# Substitutions in a minibinder against a META domain protein

The target is the META domain protein of Kingella denitrificans.

Target sequence: MNTKILSAIAALMMAAAAPAAQHGMEHAGTQSKQPAPVTHPLHGDWQVRRIQAAAPAAPLTVSIRADGRLTVRGGCNGLSVNYRISGRRLHLSHAMSTLMACPDESLMQADDQIGRALRQTAGYRISGKTLWLLDGRGRKLIETQKQPAQD

Starting binder sequence: DSPAERRFRRALLRLVRAGELTPLGYAWNDGRFYLIARYRGRVEVYEITEAFYLELRRAFEAVLARQ

Modelled complex:
């Protein structure tokens, strides 16, 4: 009985996390259209400069993509999360990461730094080429610099 | 927390320390946090707290360091 409790809870939460937006699926595959590019100042690759007032333990890149994905590269494990923008708010959801160990301890430290900060992220601010990710009280969690396109 | 919750946390830690449960990853959504792990050849997902996940990770790192 007790061992089955450890097993039973898990699968429902992962499966239930995918309620799709109720948009017209009948448009799929029928209309060829000229999509206007949808761009936002957040889109692009951002080099992490600071995390909660400390330098990252390894070079990290945050990629904020037009498809609604935010990914982190450069540490030991990849982190992927969905994002949605509403005014000044940034809503992160459905985050997932692997939990491998690497011989390089600094890579694991970097994973921990960015993962902890992203879990608190609720907003953003951009000024010039600098992006700050902010907590729910507007405090700076992650400071980044825009990378040149394509690098 | 309840006695059942404490037993659950102790069981997970014991299994990780014994190498019988292998953390694979984590997930979070809507303020809820999950451990993804392999146990007896199956992938399992356990709802836990972020604080307990950090404890589990330290235990797992200690297991890896002994290898």
């Amino acid at each position: 009985m007790n061992t089955k409790i450890l097993s039973a809870i898990a699968a429902l939460m992962m499966a239930a996390a995918a309620p799709a937006a109720q948009h017209g699926m009948e448009h799929a595959g029928t209309q060829s259209k000229q999509p206007a590019p949808v761009t936002h100042p957040l889109h692009g690759d951002w080099q992490v400069r600071r995390i909660q007032a400390a330098a990252p333990a390894a070079p990290l890149t945050v990629s904020i993509r037009a498809d609604g994905r935010l990914t982190v590269r450069g540490g030991c494990n990849g982190l992927s999360v969905n994002y949605r923008i509403s005014g000044r708010r940034l809503h992160l959801s459905h985050a997932m990461s692997t939990l491998m160990a690497c011989p390089d301890e600094s890579l694991m430290q970097a994973d921990d730094q960015i993962g902890r900060a992203l879990r608190q992220t609720a907003g953003y601010r951009i000024s010039g080429k600098t992006l700050w990710l902010l907590d729910g009280r507007g405090r700076k969690l992650i400071e980044t610099q825009k990378q040149p396109a394509q690098d | 927390d309840s006695p059942a919750e404490r037993r659950f946390r102790r069981a997970l830690l014991r299994l990780v320390r014994a190498g019988e449960l292998t953390p694979l990853g984590y997930a979070w959504n809507d303020g809820r946090f999950y451990l993804i792990a392999r146990y007896r050849g199956r992938v399992e997902v356990y709802e836990i707290t972020e604080a307990f996940y950090l404890e589990l990770r330290r235990a797992f790192e200690a297991v890896l360091a002994r290898q």

All structures and effects described here come from computational prediction of the interface, not from measurement.

## 1. W28A

What happens when W28, in the binder's first strand, becomes alanine?

Predicted affinity is far lower, and the starting design remains the reference, the best design so far. W28 rests against the target's L92, A95, L118 and R119, while its backbone hydrogen-bonds to that of H94 and A95. The alanine variant cannot be placed on the target with confidence. Alanine could still make backbone bonds, so the likely cause is the loss of the large indole ring covering this mostly nonpolar patch.

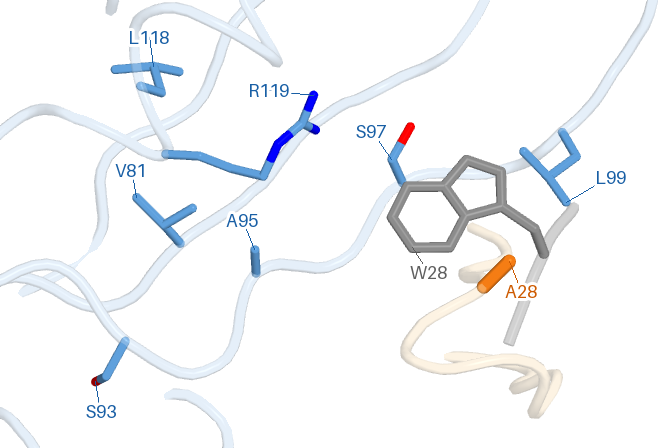
W28A near target V81, A95, L118 and R119, with the old side chain in gray, the new one in orange and target residues in blue. The close-ups each come from a single predicted structure, whose polar contacts are dashed; a bond that most other predictions lack is treated as absent in the text.

## 2. E44D

How does the design respond to E44D, which shortens an acidic side chain in the third strand?

Predicted affinity is essentially unchanged, and the substitution is not kept. E44 only grazes target L6, whereas D44 lies against target M1. Elsewhere, binder Y26 gains contact with target L99, and binder W28 loses its backbone hydrogen bond to target H94. These changes may be minor or may cancel out.

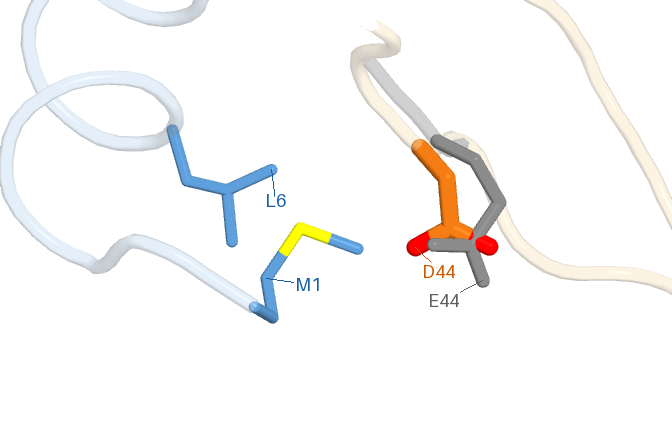
E44D beside target M1 and L6, with the old binder superimposed on the new pose.

## 3. W28E and L54R

What follows from introducing two charges, W28E in the first strand and L54R in the second helix?

The predicted effect is strongly negative, so the reference stands. No reliable binding arrangement emerges. Glutamate is probably a poor match for the target leucines that W28 covers, and arginine replaces a leucine that only brushes target D112 and R116. This step cannot separate the two effects.

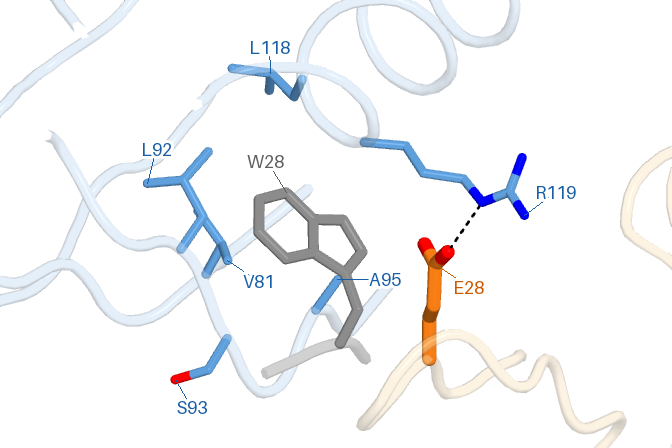
W28E with target V81, L92, A95, L118 and R119.

## 4. W28T and F33D

How does W28T fare together with F33D, in the second strand?

The pair gives much lower predicted affinity and is dropped. In the reference, both binder rings lie against target R119, whose long side chain and flat guanidinium group suit aromatic partners. Aspartate could in principle pair with that arginine, yet the variant has no dependable modelled complex. Lost aromatic surface is a plausible cause, although each substitution's share is unknown.

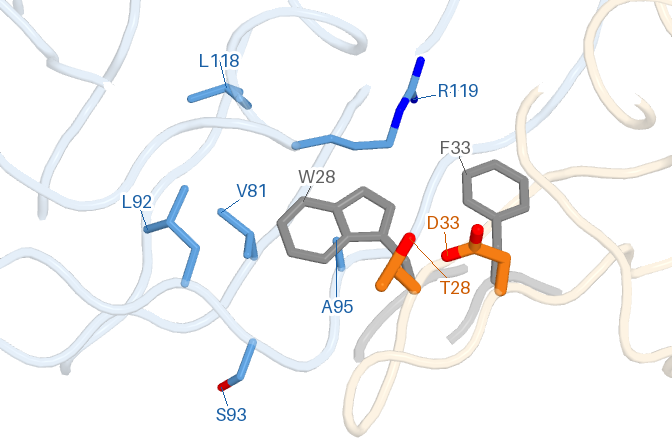
W28T and F33D near target L92, A95, L118 and R119, with the variant superimposed on the earlier design's pose.

## 5. R57F

Does exchanging a charge for a ring with R57F, in the second helix, alter predicted affinity?

Hardly at all, and arginine stays. R57 forms a salt bridge with target D112. F57 instead meets target L99 and M108, and the binder settles in a different position. The new nonpolar contact appears to be worth about as much as the ion pair it replaces.

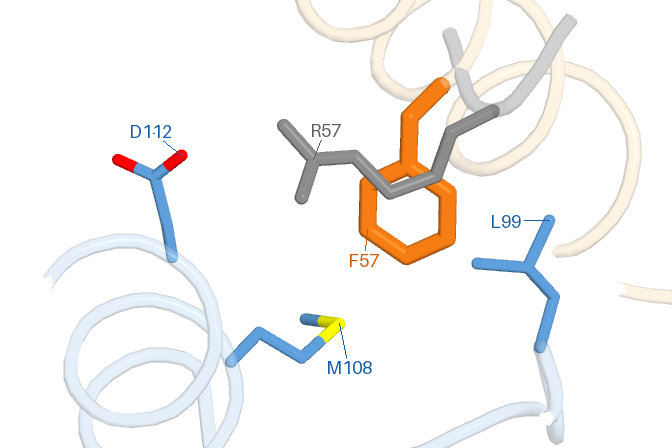
R57F with target L99, M108 and D112.

## 6. V45Y

What is the effect of a larger side chain in the third strand, V45Y?

Predicted affinity is higher, and this variant becomes the reference. Valine scarcely reaches L6 and I9 near the target's N-terminus, while tyrosine rests on target M13. As the binder repositions, its F8 meets target I9, and its Y46 and E47 meet M13. Binder E50 and Y53 give up their packing against target R119 and L99, respectively. The longer side chain probably helps by reaching the target's hydrophobic N-terminal helix.

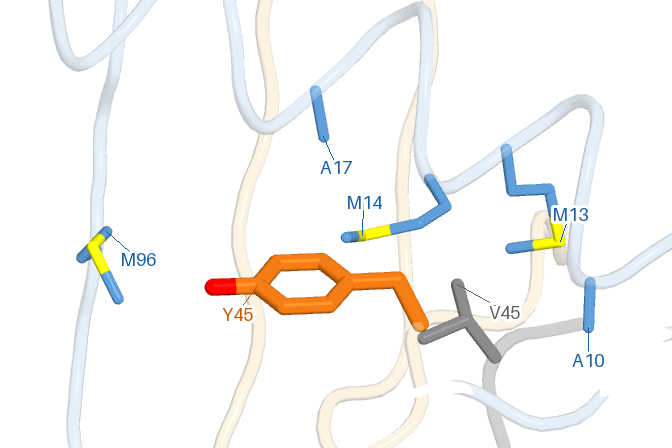
V45Y with target A10, M13, M14, A17 and M96.

## 7. E61F

What does E61F, in the second helix, do to the design carrying Y45?

The predicted effect is large and positive, so F61 joins Y45 in the reference. Glutamate makes only marginal contact with target M108. Phenylalanine fits against L99, M100, A101 and M108, a nonpolar patch of the target that presumably suits a ring much better than a carboxylate. The binder moves, losing contacts between its E47 and target M13 and between its R57 and target M108.

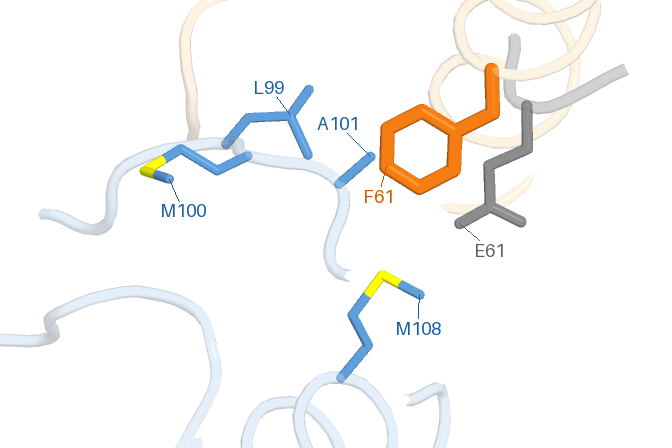
E61F with target L99, M100, A101 and M108.

## 8. Y45M

What changes when Y45M puts a flexible side chain in the third strand?

The predicted effect is neutral, and tyrosine is retained. In the current reference, Y45 lies against target P19. With the binder reseated, M45 contacts A8, I9 and M13 along the same target helix. Methionine is long and nonpolar, which suggests that reach matters more here than a ring or hydroxyl group.

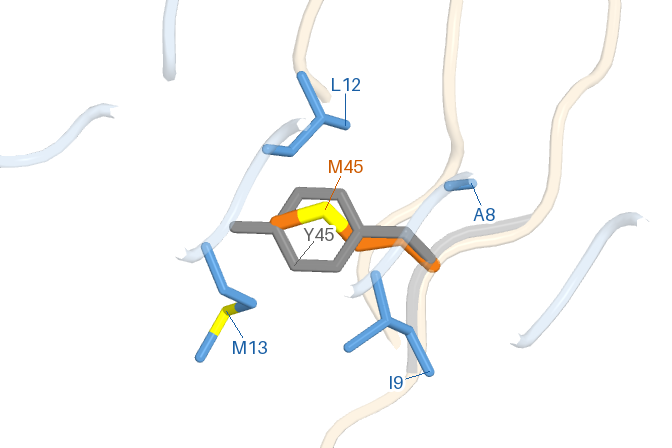
Y45M near target A8, I9, L12 and M13, with the old binder overlaid on the new pose.

## 9. Y45V

With F61 present, what comes of restoring the original valine through Y45V?

Predicted affinity is lower, so Y45 stays. The contact with target P19 gives way to glancing contacts with I5 and I9. Binder E50 and Y53 regain their packing on the target, but three interactions disappear: binder Y26 with target L79, binder F60 with target L99, and the salt bridge from binder E50 to target R116. Tyrosine thus seems to contribute with or without F61.

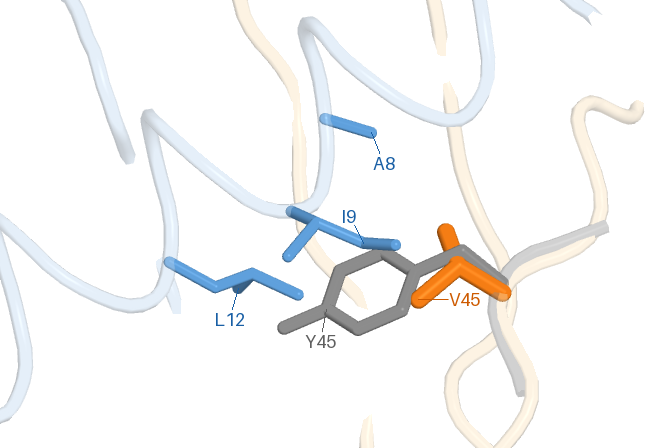
Y45V near target A8, I9 and L12, with the old binder overlaid on the new pose.

## 10. W28L and L54A

How do two smaller nonpolar residues, W28L in the first strand and L54A in the second helix, compare with the reference?

They give far lower predicted affinity, and neither is kept. In the reference, W28 spans target V81, L92, A95, L118 and R119, and L54 sits lightly beside target D112 and R116. The variant's placement is uncertain. Leucine may be too small to replace the indole, but shortening L54 could also be responsible.

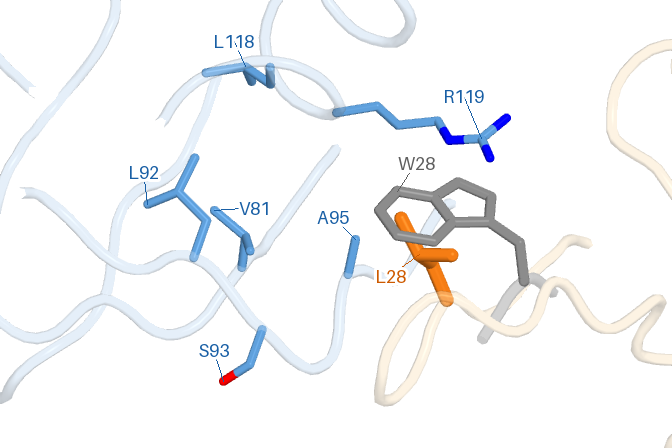
W28L with target V81, L92, A95, L118 and R119.

## 11. A27V and Y46W

What results from adding bulk with A27V in the first strand and Y46W in the third?

The predicted effect is sharply negative, leaving the reference as it is. A27 only skims target A95 and M96. Valine makes fuller contact with M96, but the binder shifts, separating its Y26 from target L79 and its W28 from target L118. Neither residue at binder position 46 touches the target consistently. Crowding at position 27 is one possible explanation, though this pair does not isolate it.

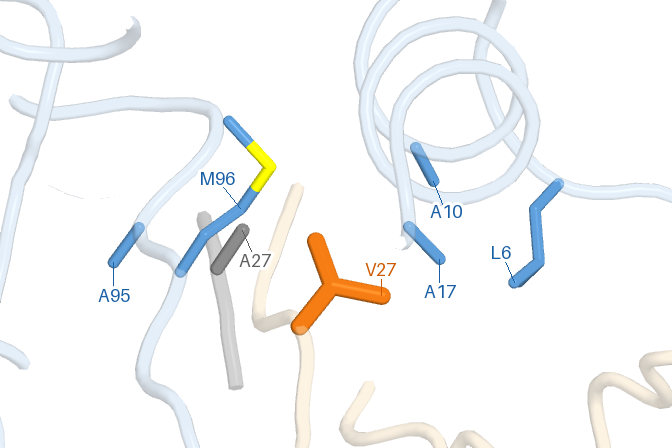
A27V with target L6, A10, A17, A95 and M96.

## 12. W28E

What does the first-strand substitution W28E do on its own?

Predicted affinity is much lower, and tryptophan remains. No trustworthy complex is predicted once a carboxylate replaces the ring facing target V81, L92, A95, L118 and R119. The L54R of step 3 is therefore not needed for a large loss. Every variant lacking W28 fits the inference that this site needs a broad hydrophobic side chain.

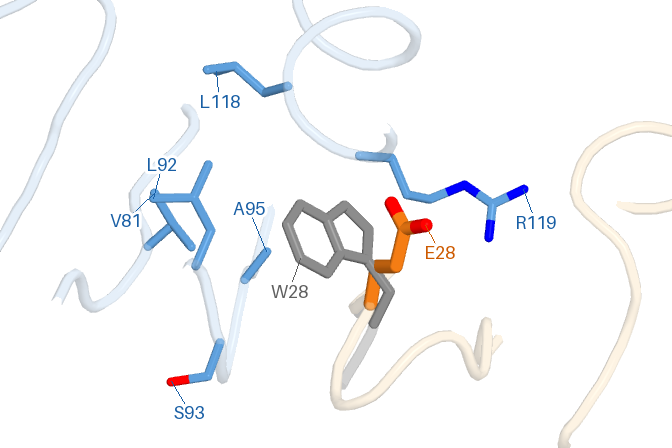
W28E near target V81, L92, L118 and R119, with the variant overlaid on the earlier design's pose.

## 13. G25P and N29E

How does the design respond to G25P and N29E, both in the first strand?

A large negative effect is predicted, and both are discarded. G25 lies lightly against target S97, T98 and L99, while N29 contacts target H94 and hydrogen-bonds to its backbone. The variant finds no well-defined position. Proline may distort the strand that pairs with the target, and glutamate lacks asparagine's hydrogen-bond-donating amide. Either or both could matter.

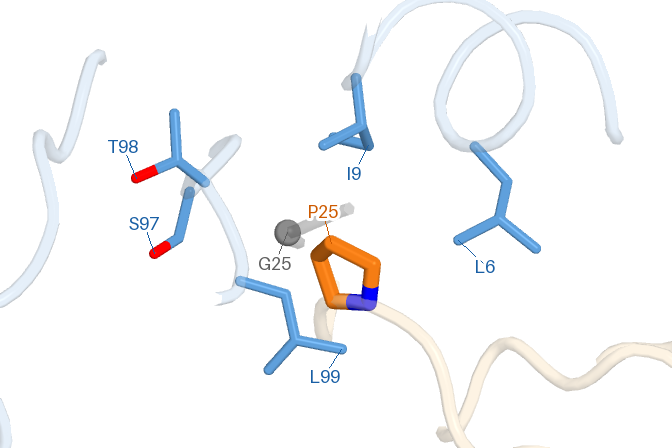
G25P with target L6, I9, S97, T98 and L99.

## 14. Y45I

Where does Y45I, in the third strand, stand against the reference?

Its predicted affinity is lower, and it is not carried forward. The binder changes position, with isoleucine contacting target I9 where tyrosine contacts target P19. Isoleucine and valine both branch next to the backbone, and both trail tyrosine, whereas methionine matches it. Hydrophobicity alone seems insufficient without length.

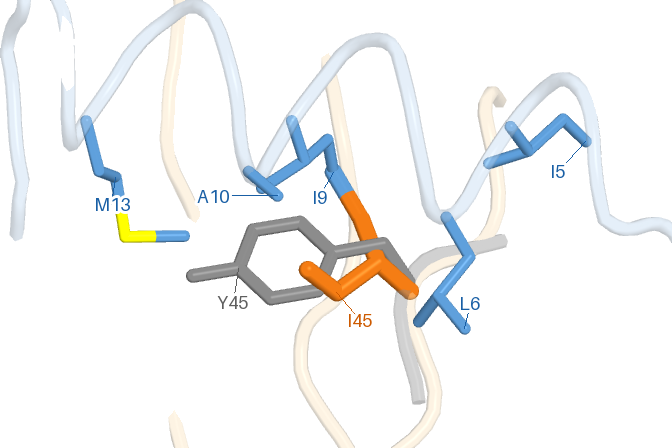
Y45I near target I5, L6, I9 and M13, with the old binder superimposed on the new pose.

## 15. L21K and L24F

What happens when L21K, in a loop, accompanies L24F, in the first strand?

Predicted affinity falls far below that of the reference, which is retained. L21 has no consistent target contact, and L24 makes a backbone hydrogen bond with target L99 that phenylalanine could also form. Even so, the variant cannot be docked convincingly. The contacts do not explain the loss or show which substitution causes it.

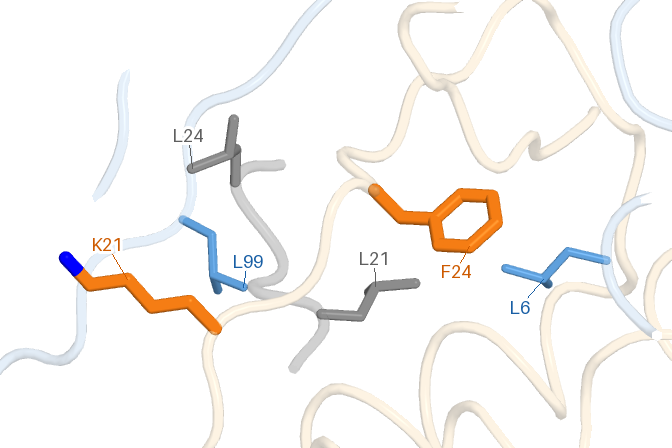
L24F and L21K with target L6 and L99, the variant being superimposed on the earlier design's pose.

## 16. A27I

What is the effect of A27I alone, in the first strand?

The predicted effect is strongly negative, so alanine stays. Like valine in step 11, isoleucine turns a light touch on target M96 into closer contact, while the displaced binder loses the contacts of Y26 with target L79 and W28 with target L118. This repetition suggests that a bulky, branched residue here pushes its two aromatic neighbors out of place.

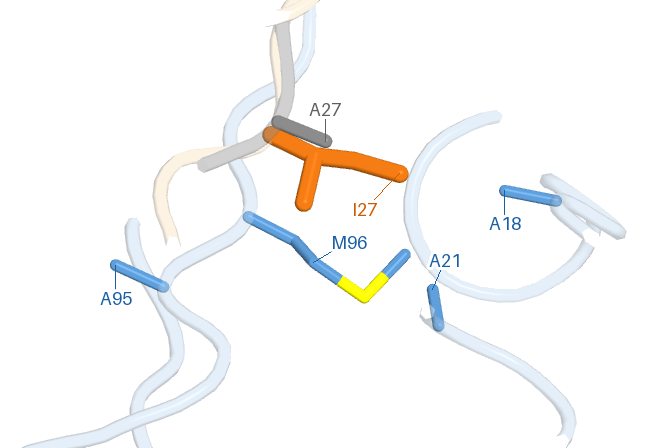
A27I near target A18, A21, A95 and M96, with the old binder overlaid on the new pose.

## 17. E50Q

How does removing a charge from the second helix with E50Q affect the design?

Predicted affinity stays about the same, and the reference keeps E50. Its salt bridges to target R116 and R119 become faint contacts with glutamine. The binder also moves, bringing its Y34 against target I9. Either these salt bridges add little, as is common for ion pairs exposed to water, or the new contact compensates.

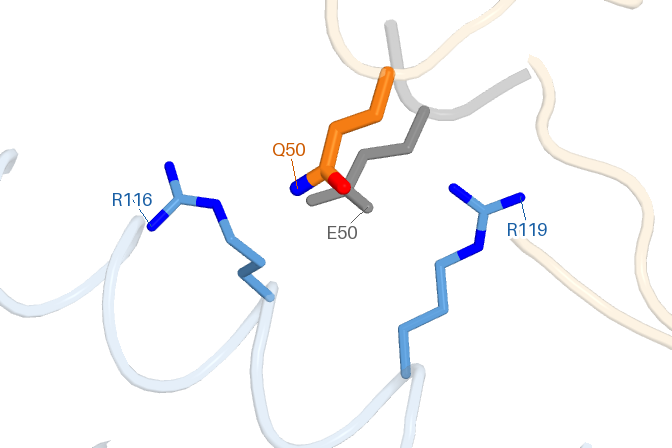
E50Q with target R116 and R119.

## 18. L54N

What does a polar residue of similar size do in the second helix, as in L54N?

It makes predicted affinity far lower and is not kept. L54 only brushes target D112 and R116, and N54 has no lasting target contact. In the altered arrangement, binder Y26 trades target L79 for L99, binder W28 loses target L92, and binder E50 loses its salt bridge to target R116. Leucine may therefore act indirectly, supporting the binder shape that aligns these residues.

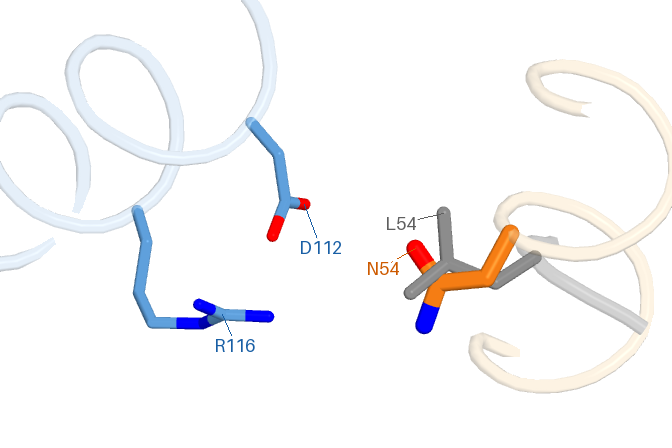
L54N with target D112 and R116.

## 19. I36V and F60Y

What comes of two conservative substitutions, I36V in the second strand and F60Y in the second helix?

The predicted effect is positive, and both enter the reference. The binder adjusts its position, and V36 sits against target M96, which I36 only grazes. Y60 preserves the contact that F60 makes with target L99. The smaller valine may allow a closer fit, or the tyrosine hydroxyl may suit a partly exposed site, but neither can be credited alone.

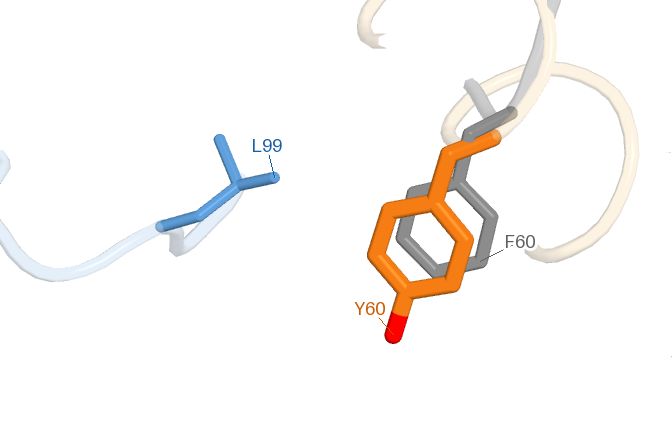
F60Y with target L99.

## What this target wants from a binder

The best design overall comes from step 19 and carries I36V, V45Y, F60Y and E61F. Its predicted affinity is far higher than that of the starting design, and its interface is modelled with confidence.

Final binder sequence: DSPAERRFRRALLRLVRAGELTPLGYAWNDGRFYLVARYRGRVEYYEITEAFYLELRRAYFAVLARQ

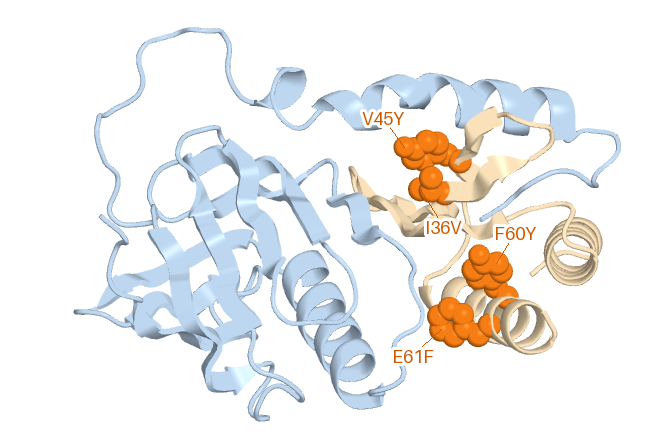
The whole final complex, with the target in pale blue, the binder in pale orange and side chains that differ from the start as orange spheres.

The predictions favor a binder strand that pairs with the target's backbone, with binder L24, Y26 and W28 hydrogen-bonding to target L99, S97 and A95, respectively. Tryptophan at position 28 covers target L92, A95, L118 and R119, and every variant without it has far lower predicted affinity. Nearby, binder Y26 contacts target L79, binder N29 hydrogen-bonds to target H94, and position 27 does best with the small alanine.

Around this strand, the predictions reward nonpolar coverage. They favor phenylalanine at binder position 61, against target L99, M100, A101 and M108. Position 45 suits a long side chain such as tyrosine or methionine, and in the final design Y45 meets target A16 and M96. Binder V36 and Y60 are favored as a pair, and L54 is worth keeping despite its slight direct contact. The salt bridges of binder E50 and R57 appear individually replaceable.

The predictions argue against small or charged residues at position 28, branched bulk at 27, valine or isoleucine at 45, asparagine at 54 and glutamate at 61. G25P with N29E and L21K with L24F are also strongly disfavored, although they are assessed only as pairs.